Side-chain changes in a minibinder against a DUF4315 family protein

The target was a DUF4315 family protein from Lachnospiraceae, with the sequence: MNRKIKKYLEEIDKTEKKMVELQAYLKGIKAALKEEENNEIIRSIRSKHYNSKELLEVLSGIQNGTVVLSKTGEIQKIEVKKEEPRNERLEKNM

The starting design, a 64-residue minibinder, had the sequence: SEEEESEEERERKKRIMKLLAKILAEDKAEIMKKLEESGEDDEEARELKRQMGKAIKEIMKELQ

This is the structural model for those sequences.
């Protein structure tokens, strides 16, 4: 067997094994990052001190699109119609 | 069609729903523990436990 061919085949094999190991390591890091991000979001929601009924209402609102949570767990209510508040104000101003 | 407007927004919603289900499960477990320790017949706590369990099941079904 040509010595250069053998050398390159061995280097290819070593490199492929390192790539597999790094890919597994990267997958683990990405999973750990996601879990830490999730824990931070949970901690933010818990800081709001919602009781069980309030949590169920938030969940229901998220499912039907009337409530949005920020990345930090801050609740933001989506208005049903953007123009309705203006109509109410128009009548009130009269 | 509006649901496919943003893949990132859909994934974020699923992530938030999963986290809320986890929070509900933790709160439900605390209610169950208190019900067992007290031995009292707390109708409101039992109803909350049932509602939380139902909500968790619905979330997990939607996340499939």
């Amino acid at each position: 067997m040509n010595r250069k061919i053998k050398k390159y085949l061995e280097e290819i094999d070593k490199t492929e094994k390192k790539m597999v190991e790094l890919q597994a390591y990267l997958k683990g890091i990405k999973a750990a990052l996601k879990e830490e991000e999730n824990n931070e979001i949970i901690r933010s929601i818990r800081s709001k001190h919602y009781n069980s009924k309030e949590l169920l209402e938030v969940l229901s609102g998220i499912q039907n699109g009337t409530v949005v949570l920020s990345k930090t767990g801050e609740i933001q209510k989506i208005e049903v119609k953007k123009e309705e508040p203006r109509n109410e104000r128009l009548e009130k101003n009269m | 069609s509006e649901e496919e407007e943003s893949e990132e927004e859909r994934e974020r919603k699923k992530r938030i729903m999963k986290l809320l289900a986890k929070i509900l499960a933790e709160d439900k477990a605390e209610i169950m523990k208190k019900l067992e320790e007290s031995g009292e017949d707390d109708e409101e706590a039992r109803e909350l436990k049932r509602q939380m369990g139902k909500a968790i099941k619905e979330i997990m079904k939607e996340l499939q």

All structures and effects on binding described here were predicted by computation, and none was measured experimentally.

The first mutant carried asparagine in place of Met17, which lay on the binder's first helix against the target's Leu59, Ile62 and Gln63. Predicted affinity decreased sharply relative to the parent, here the starting design. No reliable binding mode emerged, probably because a short, polar side chain suited this largely hydrophobic patch poorly.

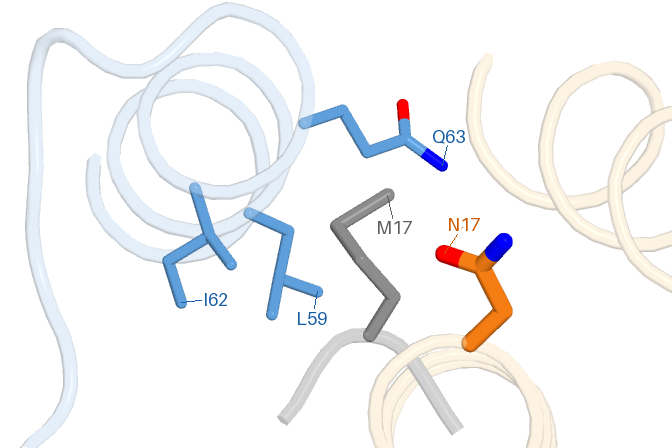
Asparagine (orange) in place of binder Met17 (gray), with target Leu59, Ile62 and Gln63 (blue). Only one of the repeated predictions is pictured each time, with dashes for its possible hydrogen bonds; the text counts only contacts that most of the models share.

On the second helix, serine was put in place of Ile59, which had rested against the target's Leu59. This also brought a large decrease in predicted affinity. The binder could not be placed with certainty, suggesting that a small hydroxyl side chain could not supply the nonpolar contact needed here.

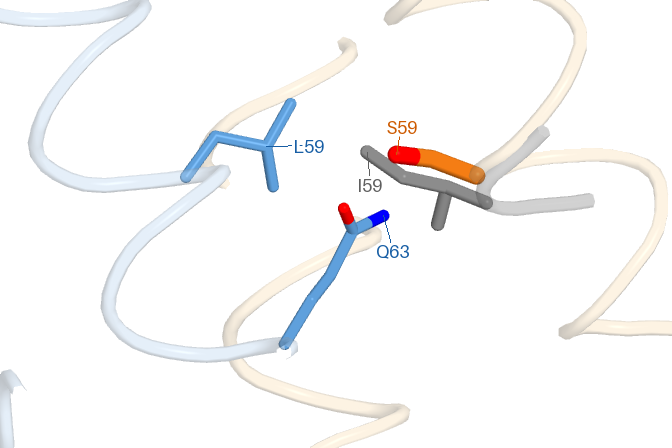
Serine in place of binder Ile59, with target Leu59 and Gln63.

Another mutant had asparagine in place of Glu62, a second-helix residue that grazed the target's Gln63. Predicted affinity was essentially unchanged, and the parent was kept. Asparagine was equally peripheral, and the loss of a hydrogen bond from binder Arg12 to the backbone of target Ser70 had no evident cost.

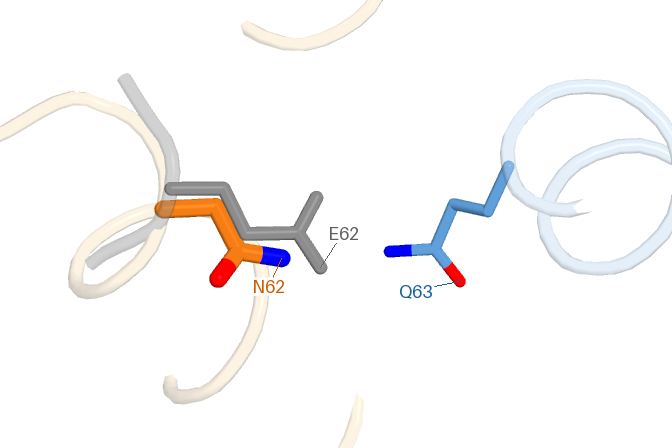
Asparagine in place of binder Glu62, with target Gln63.

Methionine was then introduced in place of Leu20, which contacted the target's Ile45 from the first helix. Predicted affinity increased, and this mutant became the parent. Met20 kept that contact and also reached target Leu55, Val58, Leu59 and Ile62, while binder Lys13 gained packing with target Gln63 and a hydrogen bond to its backbone. The longer, unbranched side chain probably filled hydrophobic space that leucine had left open.

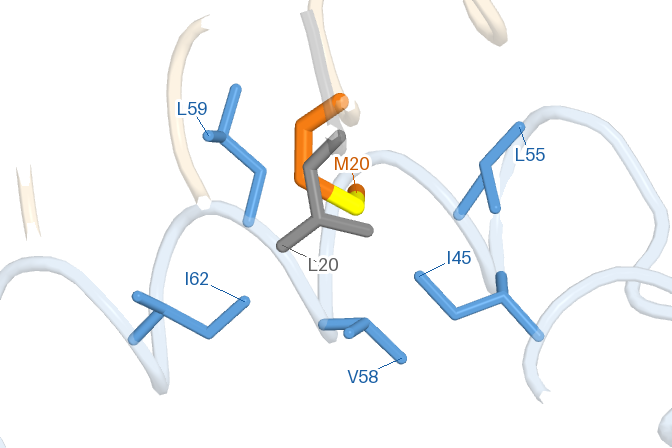
Methionine in place of binder Leu20, with target Ile45, Leu55, Val58, Leu59 and Ile62.

One turn further along, leucine was tried in place of Ile23, which sat against the target's Ile42, Ile45, Arg46 and Leu55. Predicted affinity held steady, so the change was not retained. Leucine lost Leu55, but its backbone formed a hydrogen bond with Arg46, and binder Leu24 reached target Leu56. These gains and losses may have balanced.

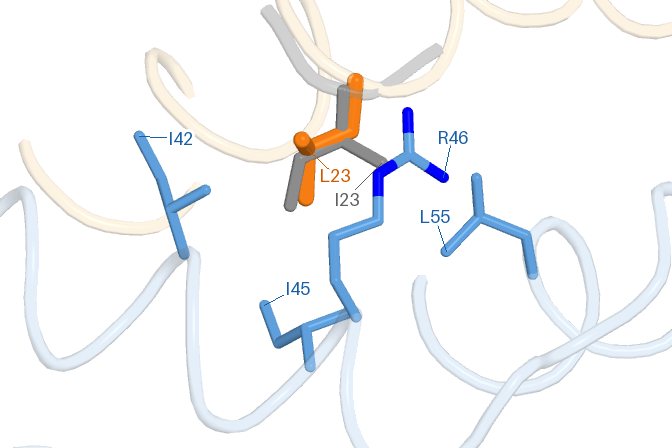
Leucine in place of binder Ile23, with target Ile42, Ile45, Arg46 and Leu55.

The next mutant bore asparagine in place of Gln51, a second-helix residue in marginal contact with the target's Leu56. Its predicted affinity decreased. Asn51 touched Leu56 just as lightly, so the contacts offered no clear explanation, although asparagine's lower tendency to form helices may have contributed.

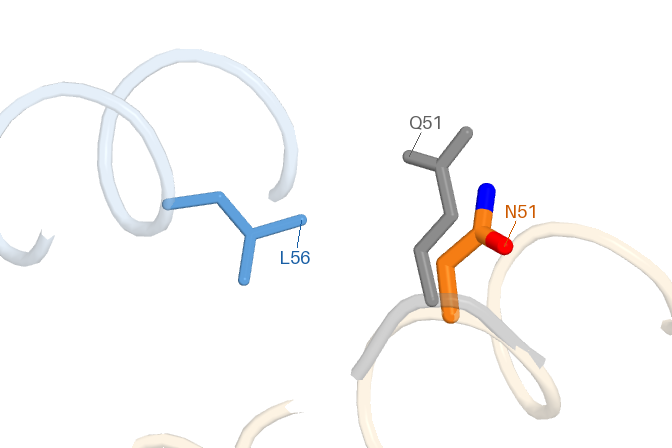
Asparagine in place of binder Gln51, with target Leu56.

Leucine was tested in place of Lys13, which lay against the target's Ile62 and Gln63 and hydrogen-bonded to the Gln63 backbone. A decrease in predicted affinity followed. Leu13 only brushed Ile62, so this first-helix position had apparently given up its polar bond without securing good hydrophobic contact in return.

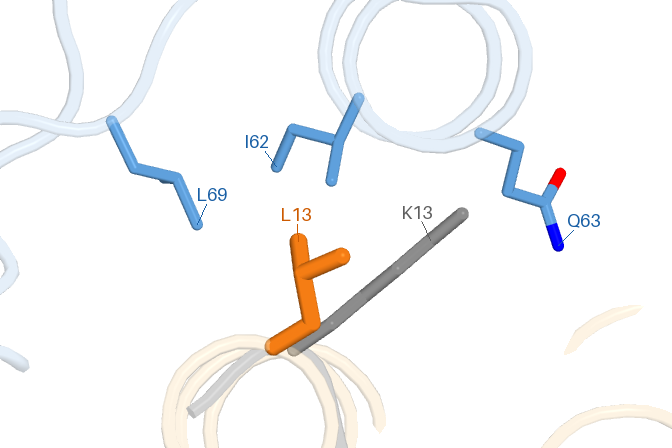
Leucine in place of binder Lys13, with target Ile62, Gln63 and Leu69.

One mutant combined leucine in place of Met17, isoleucine in place of Lys22, leucine in place of Ile23 and methionine in place of Gln51. On the target, Met17 had covered the patch around Leu59, Lys22 and Ile23 had shared Ile42, and Gln51 had skimmed Leu56. Predicted affinity scarcely moved, and the parent stayed. Leu17 made only faint contact and positions 22 and 23 both left Ile42, whereas Met51 settled against Leu56, perhaps offsetting those losses.

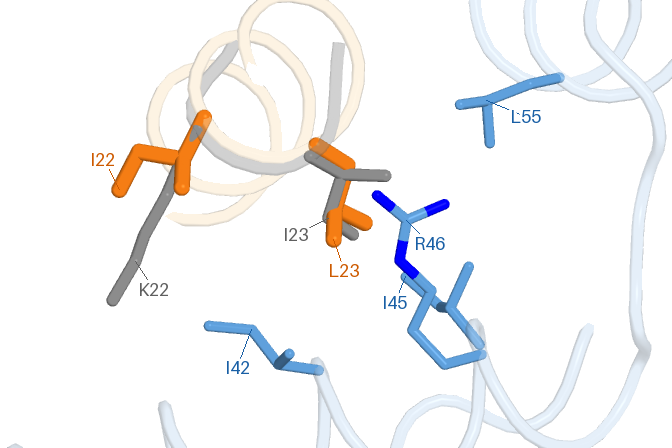
Leucine in place of binder Ile23 and isoleucine in place of Lys22, with target Ile42, Ile45, Arg46 and Leu55.

Changes to the first helix then put histidine in place of Arg12, phenylalanine in place of Ile16, methionine in place of Leu24 and phenylalanine in place of Ile31. Arg12 had hydrogen-bonded to the target backbone at Leu69 and Ser70, while the others had touched target Leu69, Leu55 and, faintly, Ser52, respectively. Predicted affinity decreased greatly. Phe16 and Met24 both widened their contacts, the ring reaching target Ile41, Ile45, Ile62, Gly73 and Ile75, but binder Lys13 lost target Gln63. Added bulk may have disturbed the fit, though no single change could be blamed.

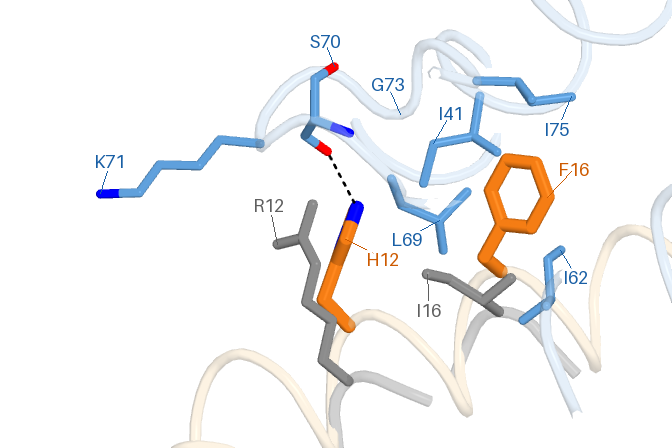
Phenylalanine in place of binder Ile16 and histidine in place of Arg12, with target residues including Ile41, Leu69 and Ser70.

Another combination had threonine in place of Lys13, tyrosine in place of Arg15, glutamate in place of Leu19 and glutamine in place of Glu44. Lys13 had engaged target Ile62 and Gln63, Leu19 had met target Asn38, Ile41 and Ile42, and Arg15 and Glu44 had formed salt bridges with target Glu37 and Lys53, respectively. The decrease in predicted affinity was large. Tyr15 hydrogen-bonded to target Asn39, but both bridges disappeared, Thr13 made little contact and Glu19 kept only Ile42. Lost charge pairing and a carboxylate beside hydrophobic residues were both plausible causes.

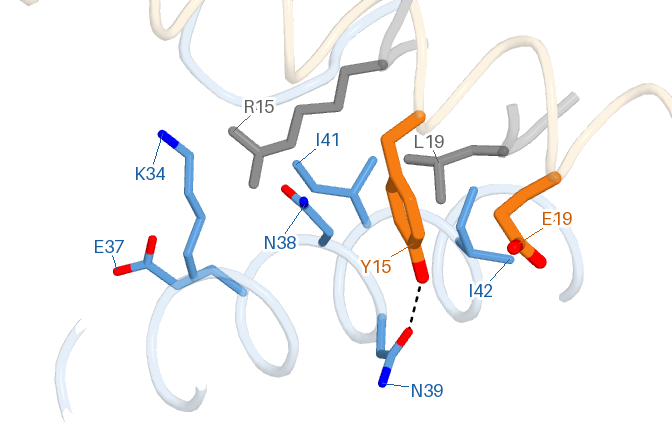
Tyrosine in place of binder Arg15 and glutamate in place of Leu19, with target residues including Glu37, Asn38, Asn39 and Ile42.

Phenylalanine in place of Met17, tyrosine in place of Leu19, tryptophan in place of Asp27 and methionine in place of Gln51 were introduced together. Met17 and Leu19 had occupied the patches around target Leu59 and Ile41, Asp27 had paired with target Arg46, and Gln51 had grazed target Leu56. Predicted affinity decreased steeply. The modelled complex was too uncertain to assign contacts, but the aromatic rings may together have crowded the first helix's binding face.

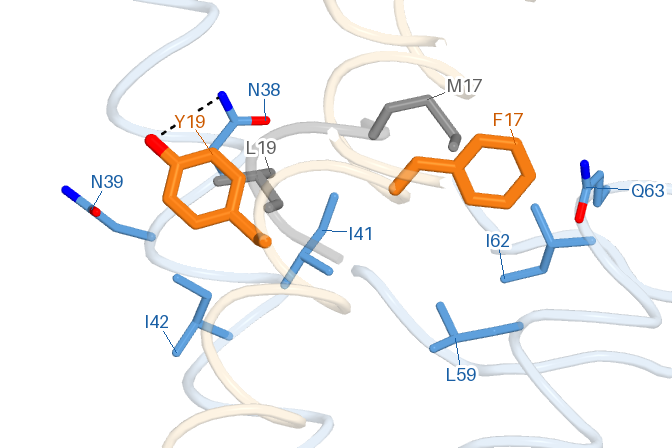
Tyrosine in place of binder Leu19 and phenylalanine in place of Met17, with target residues including Ile41, Ile42, Leu59 and Ile62.

The following mutant had phenylalanine in place of Leu48, which met the target's Ser52 and Lys53 from the second helix. Here too, predicted affinity decreased substantially. Phe48 kept the same partners, but binder Arg12 and Lys13 lost their hydrogen bonds to the target backbone at Leu69 and Gln63. The larger ring may have shifted the binder enough to loosen the far end of the interface.

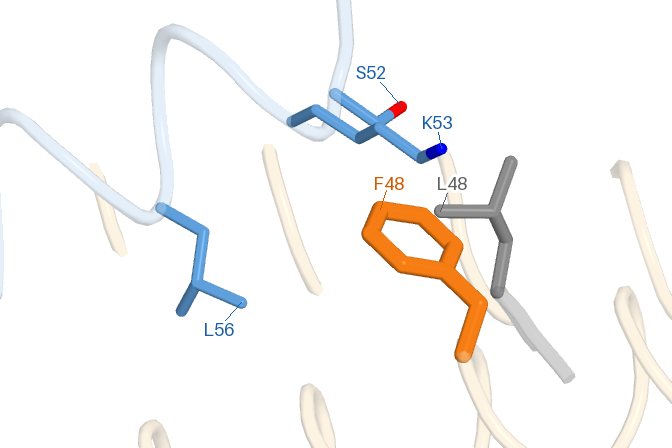
Phenylalanine in place of binder Leu48, with target Ser52, Lys53 and Leu56.

Nearby, leucine was put in place of Glu44, the salt-bridge partner of the target's Lys53. This produced a large decrease in predicted affinity. No dependable arrangement of the complex was found, which suggested that the charge pair had helped to position the second helix.

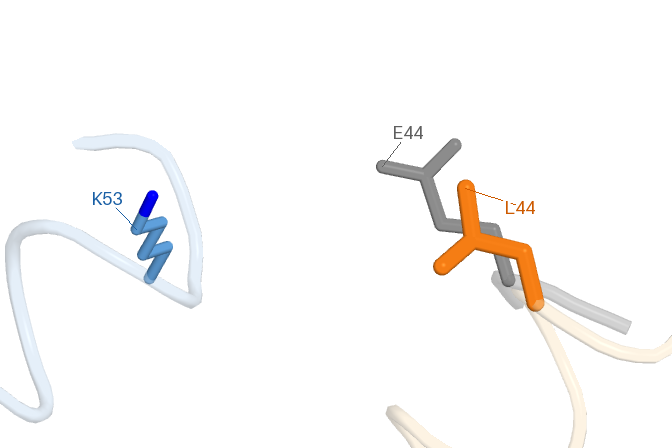
Leucine in place of binder Glu44, with target Lys53.

A mutant spanning both helices carried phenylalanine in place of Leu19, arginine in place of Leu24, methionine in place of Glu44 and serine in place of Leu48. On the target, Leu19 had contacted the Ile41 patch, Leu24 had met Leu55, and Glu44 and Leu48 had both engaged Lys53. Predicted affinity decreased sharply. The binder's position was unresolved, and removal of the acidic group and of the aliphatic side chains could both have contributed.

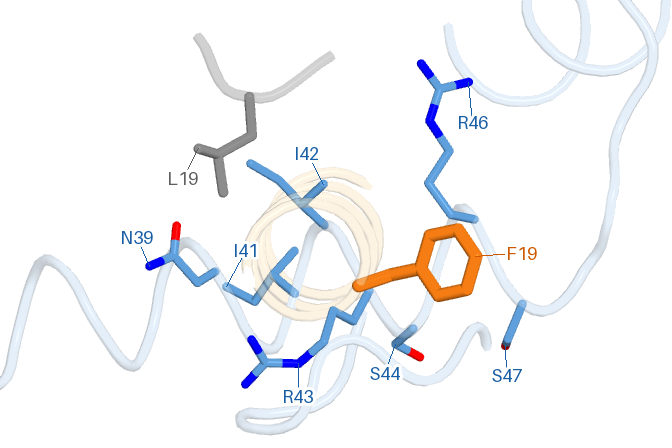
Phenylalanine in place of binder Leu19, overlaid on the parent's pose, with target residues including Ile41, Ile42 and Arg46.

Next came tyrosine in place of Lys13, aspartate in place of Ile16, isoleucine in place of Leu19 and arginine in place of Lys28, all on the first helix. Lys13 had engaged target Ile62 and Gln63, Ile16 and Leu19 had touched target Leu69 and the Ile41 patch, respectively, and Lys28 had no persistent partner. Predicted affinity increased, making this mutant the parent. Tyr13 and Asp16 both lay against Ile62, Ile19 added Leu69, and Arg28 stayed clear of the target. Asp16 also hydrogen-bonded to the Leu69 backbone, as did binder Arg15, which gave up its salt bridge with target Glu37. Closer engagement of the strand carrying Leu69 may explain the gain, but the changes were not tested separately.

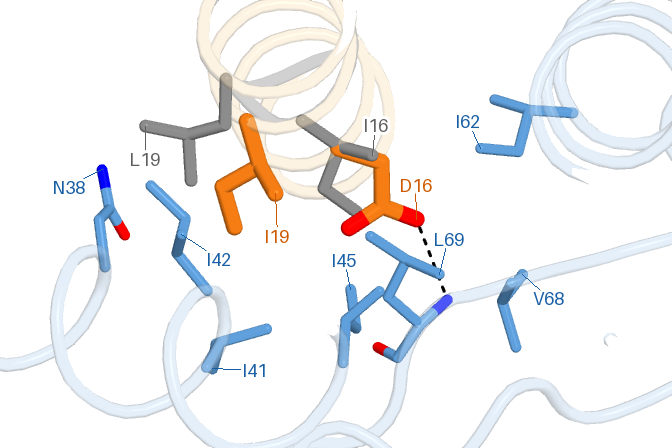
Isoleucine in place of binder Leu19 and aspartate in place of Ile16, with target residues including Ile41, Ile62, Val68 and Leu69.

Alanine was tried in place of Glu62, which had no lasting target contact in this parent. There was no appreciable change in predicted affinity, and glutamate was kept. Alanine likewise found no partner, consistent with a position outside the binding surface.

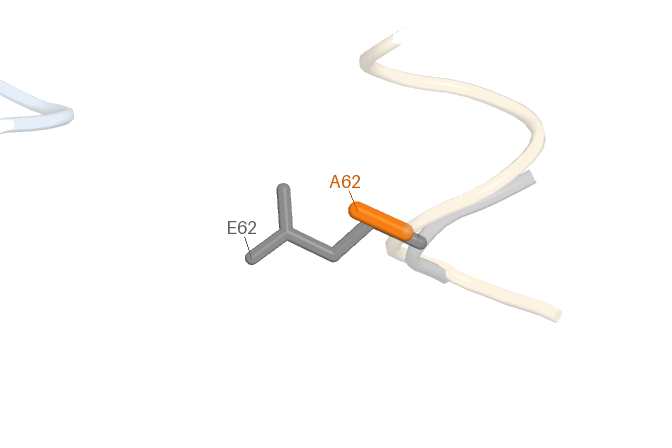
Alanine in place of binder Glu62, with no target residue near enough to be shown.

Isoleucine in place of Lys22 was examined alone, the lysine having touched target Ile42 and hydrogen-bonded to target Asn39. Predicted affinity remained about level, leaving the parent in place. Ile22 kept the Ile42 contact without the hydrogen bond, which therefore seemed to contribute little.

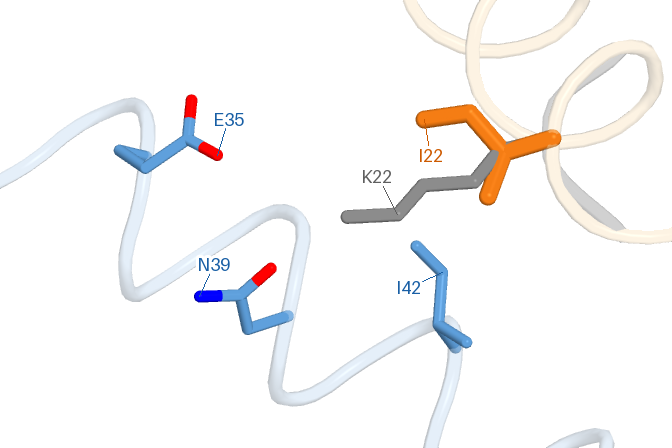
Isoleucine in place of binder Lys22, with target Glu35, Asn39 and Ile42.

Glutamate was put in place of Asp27, which formed a salt bridge from the first helix to the target's Arg46. Predicted affinity was again similar, and the change was not adopted. The longer side chain left Arg46 to hydrogen-bond with target Ser52 and rest against it and Leu55, apparently an even exchange.

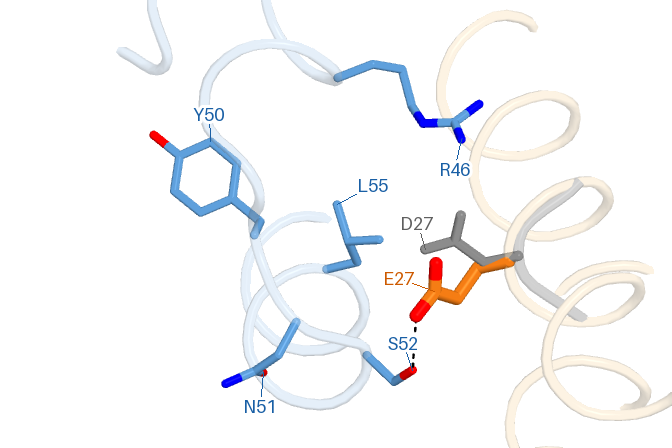
Glutamate in place of binder Asp27, with target residues including Arg46, Ser52 and Leu55.

The best design thus differed from the start by Tyr13, Asp16, Ile19, Met20 and Arg28. Its interface was modelled with confidence, and its predicted affinity had increased greatly overall. Its sequence was: SEEEESEEERERYKRDMKIMAKILAEDRAEIMKKLEESGEDDEEARELKRQMGKAIKEIMKELQ

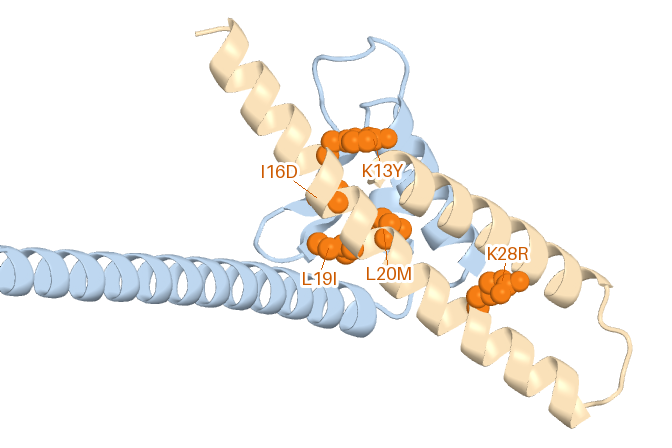
The final complex, with the target pale blue, the binder pale orange and side chains that differ from the start as orange spheres.

The predictions favored a first helix that presented nonaromatic, hydrophobic side chains to the target's helices, namely Met17, Ile19, Met20, Ile23 and Leu24. Flexible methionine at position 20 was the only change that increased predicted affinity alone. At one end, binder Tyr13 against target Ile62, with Arg15 and Asp16 bonded to the target's Leu69 backbone, formed part of the favored arrangement. At the other, binder Glu26 and Asp27 paired with target Arg46. On the second helix, the predictions favored acidic Glu44 opposite target Lys53, leucine at position 48 and hydrophobic Ile59, while Met52, which was never varied, covered target Ser52 and Leu56.

Binder positions 22 and 62 tolerated the changes tried, as did positions 23 and 27 when the replacement was similar. The predictions disfavored short polar residues at positions 17, 51 and 59, leucine at 13 or 44, and phenylalanine at 48, along with combinations that added several aromatic rings to the first helix, even where these enlarged the contact with the target.